User: The target is a fungal CHY-type domain-containing protein: MASQSRSISSPPSPKAQTQSSDPQPTIHGISLTPLTQCAHWHSPLDIIAVKHACCRKFYACISCHNALETDHKPRVWEKKNWEEKAVFCGKCKRIWSVREYVNGENEEDGTPRCGDCGAGWNPGCKKHWGLYFDLEGGL
The starting binder is an antibody Fv: VH: EVQLVQSGAEVKKPGESLKISCKGSGYTFRFSETGWVRQMPGKGLEWMGIIDPLDSETRYSPSFQGQVTISADKSISTAYLQWSSLKASDTAMYYCARLKVIGGQYWILIWGQGTMVTVSS VL: DIQMTQSPSTLSASVGDRVTITCRASQSISDAVAWYQQRPGKAPKLLIYKASTLKSGVPSRFSGSGSGTEFTLTISSLQPDDFATYYCQHFDSSTKQATFGQGTKVEIK
Where do they meet?

Reply: The VH loops cover the target's helix around Arg99 to Gly104, the acidic loop after it, and a hydrophobic patch including Trp82, Trp129 and Leu135. Numbering is sequential along each chain. All structures and outcomes here are computed, not measured.

User: Is VH Lys100 to Arg bad news for binding?

Reply: No, the prediction is good news, and this candidate becomes the current lead. In CDR-H3, Arg keeps Lys's salt bridge with target Glu107 and packing on Asn103 and Gly104, while its hydrogen bond moves from the backbone of Glu105 to that of Gly104. Its broad guanidinium group may suit these backbone oxygens better.

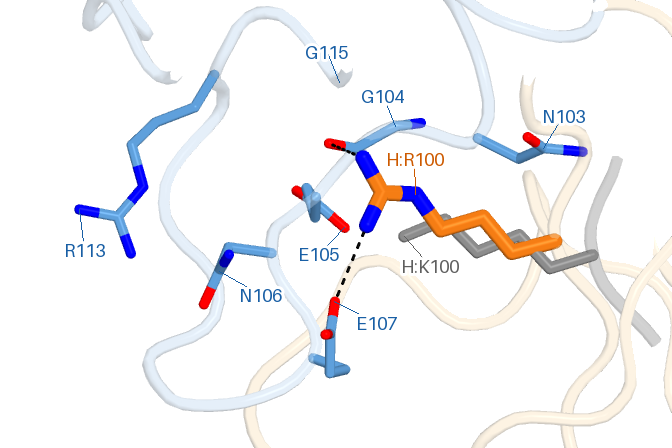
VH Lys100 to Arg near target Asn103, Gly104 and Glu107, with the old side chain gray, the new orange and the target blue. In every panel, a dashed line is a polar contact in that particular model; only those that persist from model to model count as bonds in the text.

User: Do VH Ser32 to Thr and Arg100 to His hold the target more firmly than the current lead?

Reply: No, far less firmly in the prediction, with no reliable pose. Ser32, in CDR-H1, only grazes target Asn103. His is shorter than Arg and mostly neutral, so it may lose the bonds to target Gly104 and Glu107, but neither substitution is isolated.

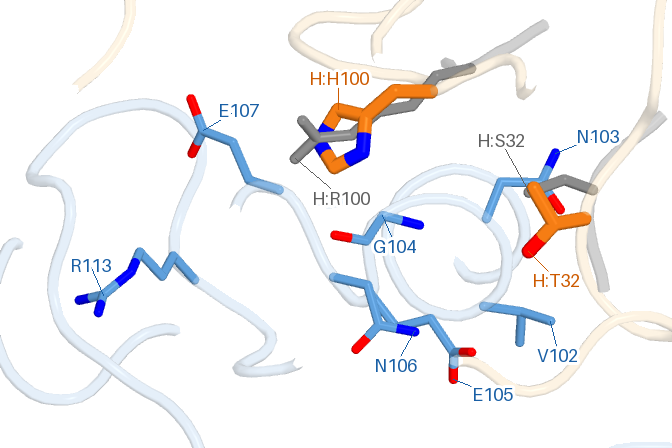
VH Ser32 to Thr and Arg100 to His near target Asn103, Gly104 and Glu107.

User: Is VH Phe31 to Met with Trp107 to Phe worth pursuing?

Reply: Yes, it is predicted to bind better, and both carry forward. Flexible Met keeps Phe's packing on target Val102, Trp129 and Leu135 and also reaches Trp82. VH Arg30 gains bonds to target Leu135 and Glu136, though VH Arg100 loses its salt bridge. VH position 107 makes no steady contact either way, so Met is the likelier contributor, although unproven.

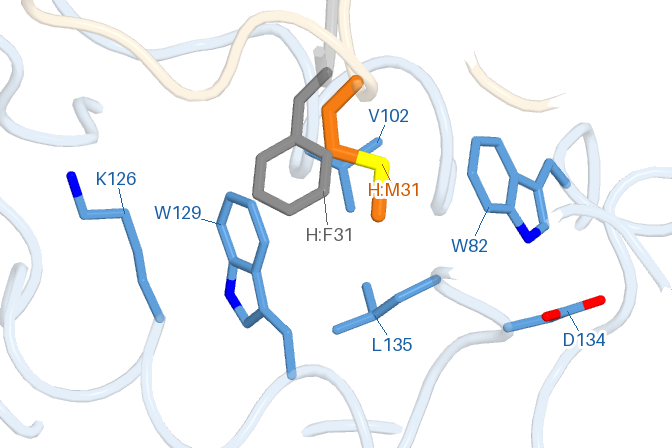
VH Phe31 to Met among target Trp82, Val102, Trp129 and Leu135.

User: Do VH Leu54 to Ile and Gly103 to Ser improve complementarity?

Reply: Yes, modelled binding improves, making this the current lead. In CDR-H2, Ile keeps Leu's packing on target Trp82, Leu135 and Glu136 but drops Lys79 and Gly137. Ser retains Gly's backbone hydrogen bond to target Glu100, and framework VH Lys74 now touches target Glu136. These contacts do not clearly explain the gain.

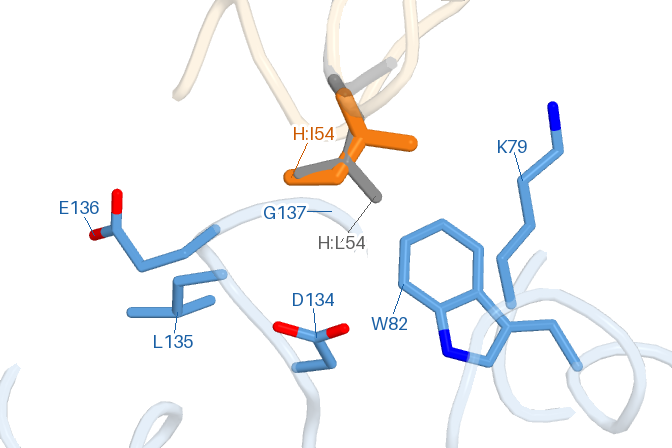
VH Leu54 to Ile near target Trp82, Leu135 and Glu136.

User: Do VH Gly26 to Ile and Val101 to Pro leave affinity intact?

Reply: No, predicted affinity drops sharply, and the pose is uncertain. Gly26 merely brushes target Gly110, while Val101 rests on target Arg99 and Glu100. Both substitutions restrict the backbone, so either could distort its loop.

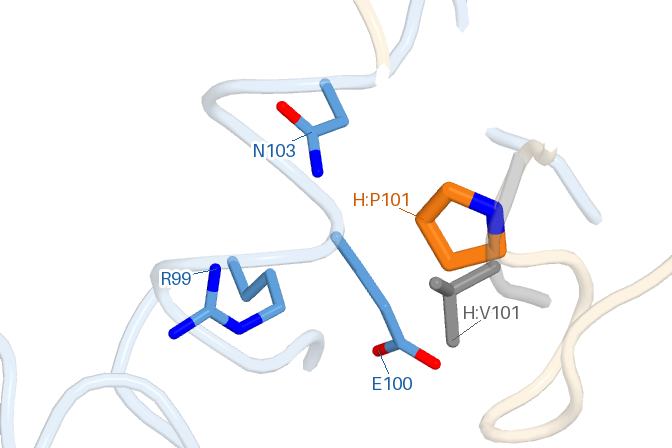
VH Val101 to Pro near target Arg99, Glu100 and Asn103.

User: Do VH Tyr27 to Asp and Thr28 to Ser reduce affinity?

Reply: Yes, greatly in the prediction, leaving no dependable pose. In the current lead, Tyr27 lies against target Glu105, and Thr28 hydrogen-bonds to Glu105 and touches Trp129. Asp swaps a ring for a negative charge beside that acid, and Ser lacks Thr's methyl group; either may hurt.

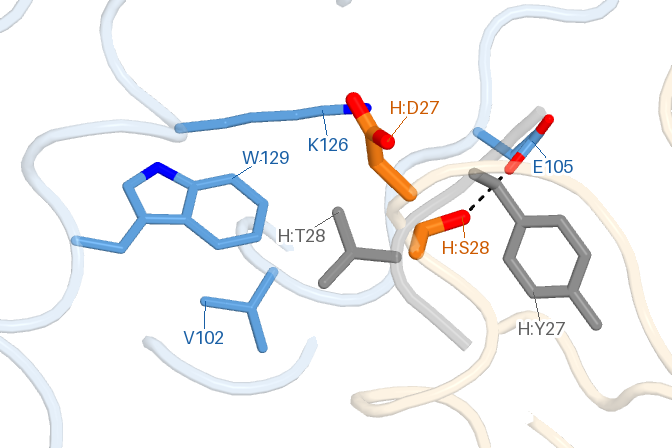
VH Tyr27 to Asp and Thr28 to Ser near target Glu105 and Trp129.

User: Is VH Tyr27 to Arg with Arg100 to Ser bad news?

Reply: Yes, very bad news for predicted binding, with no trustworthy pose. A positive charge near target Glu105 sounds attractive, but Tyr's ring is again gone. Ser is also probably too short to replace Arg100 against target Asn103 and Gly104. The two effects cannot be separated.

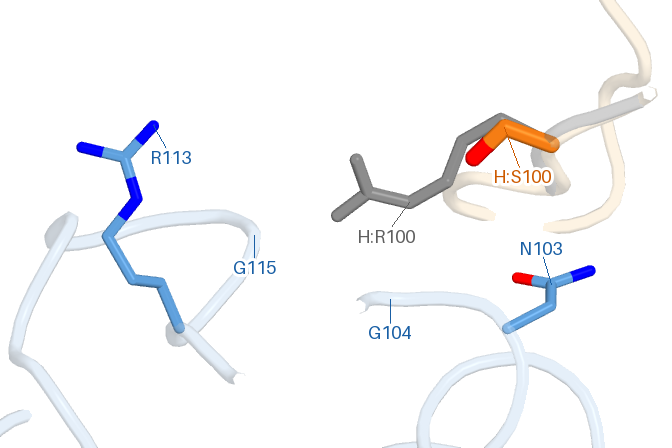
VH Arg100 to Ser near target Asn103 and Gly104, laid onto the earlier design's pose.

User: Does VL Lys55 to Arg hold the target more firmly?

Reply: No, about as firmly in the model, so the current lead stays. In CDR-L2, both residues pack against target Glu107 and form a salt bridge with it, suggesting that either positive side chain serves.

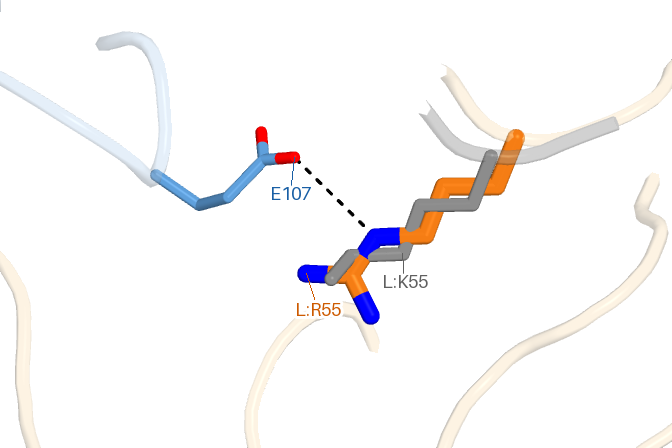
VL Lys55 to Arg beside target Glu107.

User: Is VH Ser32 to Trp with Arg98 to Asn worth pursuing?

Reply: No, it is predicted to bind far worse and has no convincing pose. Arg98, at the base of CDR-H3, hydrogen-bonds to the target backbone at Asn103 and Glu105. Asn may fall short of those, while Trp may crowd the spot where little Ser grazes target Asn103.

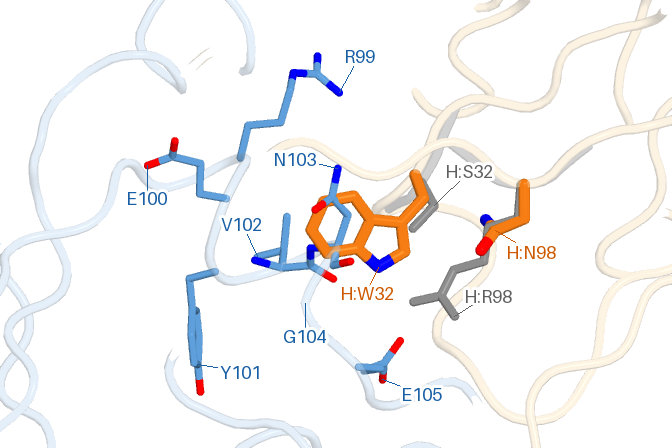
VH Ser32 to Trp and Arg98 to Asn near target Asn103 and Glu105, laid onto the earlier design's pose.

User: Does VH Ile54 to Phe improve complementarity?

Reply: No, computed binding worsens greatly. Phe adds target Lys79, Asp134 and Gly137 to Ile's contacts, but VH Met31 loses its packing on target Trp129. The larger ring may push neighbouring parts of the interface out of place, so touching more need not mean fitting better.

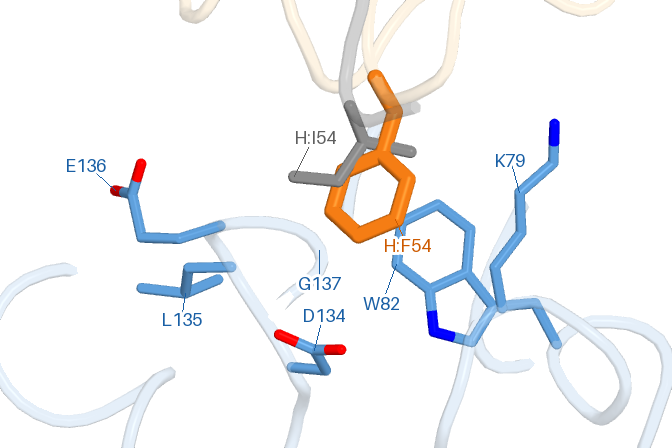
VH Ile54 to Phe near target Lys79, Trp82, Asp134 and Leu135.

User: Does VH Gly26 to Ile alone leave affinity intact?

Reply: No, predicted affinity falls steeply, with no reliable pose. Gly26 hardly meets the target, so CDR-H1 may need a backbone shape that glycine allows. This could account for the earlier result with VH Pro101, whose own effect remains unknown.

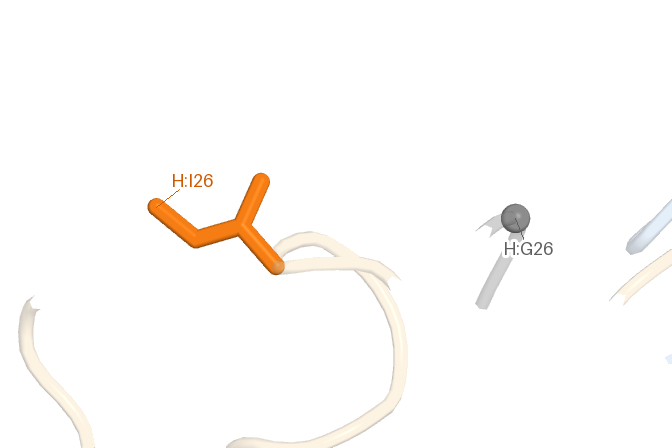
VH Gly26 to Ile laid onto the earlier design's pose, with no target residue close enough to draw.

User: Do VH Arg30 to Lys and VL Lys55 to Glu reduce affinity?

Reply: Yes, the prediction is lower. VH Lys30 preserves Arg's hydrogen bond to the backbone of target Leu135 and its salt bridge with Glu136. VL Glu55 loses its hold on target Glu107, making charge reversal the likelier cause, though it is not tested alone.

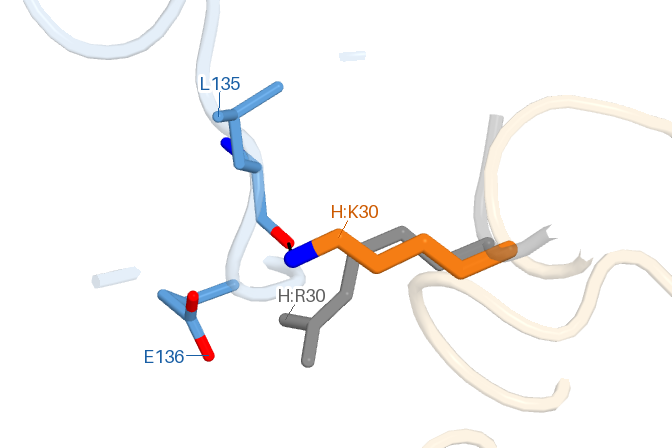
VH Arg30 to Lys beside target Leu135 and Glu136.

User: Is VH Thr28 to Tyr with Arg30 to Tyr bad news?

Reply: Yes, predicted binding is far worse, and the pose is unresolved. Tyr may be too bulky for Thr28's place beside target Glu105 and Trp129, and it cannot reproduce Arg30's salt bridge with target Glu136. Either could be responsible.

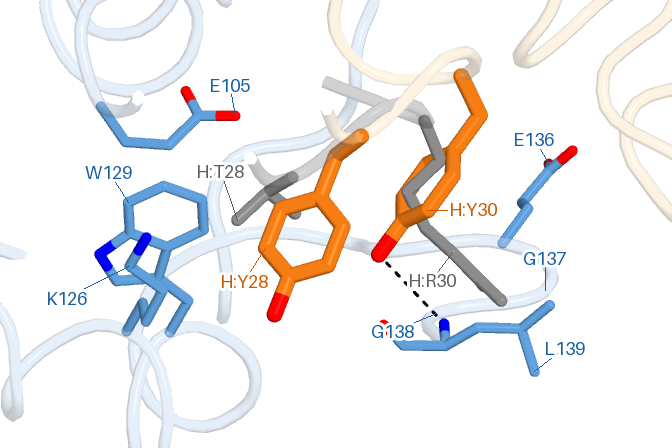
VH Thr28 to Tyr and Arg30 to Tyr near target Glu105, Trp129 and Glu136.

User: Do VH Ser32 to Thr and Glu33 to Trp hold the target more firmly?

Reply: Yes, more firmly in the prediction, and both are kept. Thr hydrogen-bonds to target Asn103, which Ser only skims. Trp trades Glu's salt bridge with target Arg99 for packing, plausibly a cation–π interaction. VH Met31 gains backbone hydrogen bonds to target Arg99 and Asn103, plus packing on Phe133. Credit cannot be divided, but Thr32 being tolerated here casts suspicion on VH His100 in the earlier pairing.

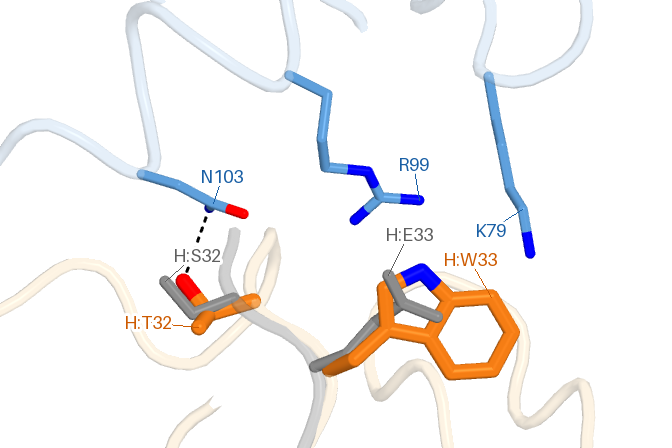
VH Ser32 to Thr and Glu33 to Trp near target Lys79, Arg99 and Asn103.

User: Which design is best overall?

Reply: That candidate, which carries VH Met31, Thr32, Trp33, Ile54, Arg100, Ser103 and Phe107. It is predicted to bind far better than the start, with moderate confidence in its interface.

Its sequence is: VH: EVQLVQSGAEVKKPGESLKISCKGSGYTFRMTWTGWVRQMPGKGLEWMGIIDPIDSETRYSPSFQGQVTISADKSISTAYLQWSSLKASDTAMYYCARLRVISGQYFILIWGQGTMVTVSS VL: DIQMTQSPSTLSASVGDRVTITCRASQSISDAVAWYQQRPGKAPKLLIYKASTLKSGVPSRFSGSGSGTEFTLTISSLQPDDFATYYCQHFDSSTKQATFGQGTKVEIK

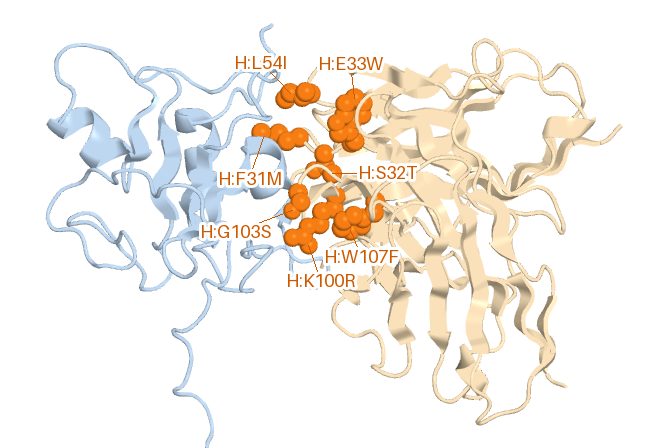
The whole final complex, with the target pale blue, the binder pale orange and side chains that differ from the start as orange spheres.

User: What does this target want from a binder?

Reply: The predictions favor aliphatic side chains, VH Met31 and Ile54, on the target patch around Trp82 and Leu135. Along the target's helix, they favor VH Trp33 against Arg99, a small hydrogen-bonding VH Thr32 at Asn103, and long VH Arg98 and Arg100 reaching the backbone from Asn103 to Glu105, with VH Tyr27 and Thr28 beside Glu105.

Opposite charges complete the modelled interface: positive residues at VH 30 and VL 55 face target Glu136 and Glu107, while VH Asp52, Asp55 and Glu57 surround target Lys79.

The clearest things to avoid are Ile in place of VH Gly26 and Phe at VH 54. Less certainly, since the evidence comes from paired substitutions, the predictions disfavor shortening VH Arg98 or Arg100, replacing VH Tyr27, adding large rings at VH 28, 30 or 32, and placing an acid at VL 55.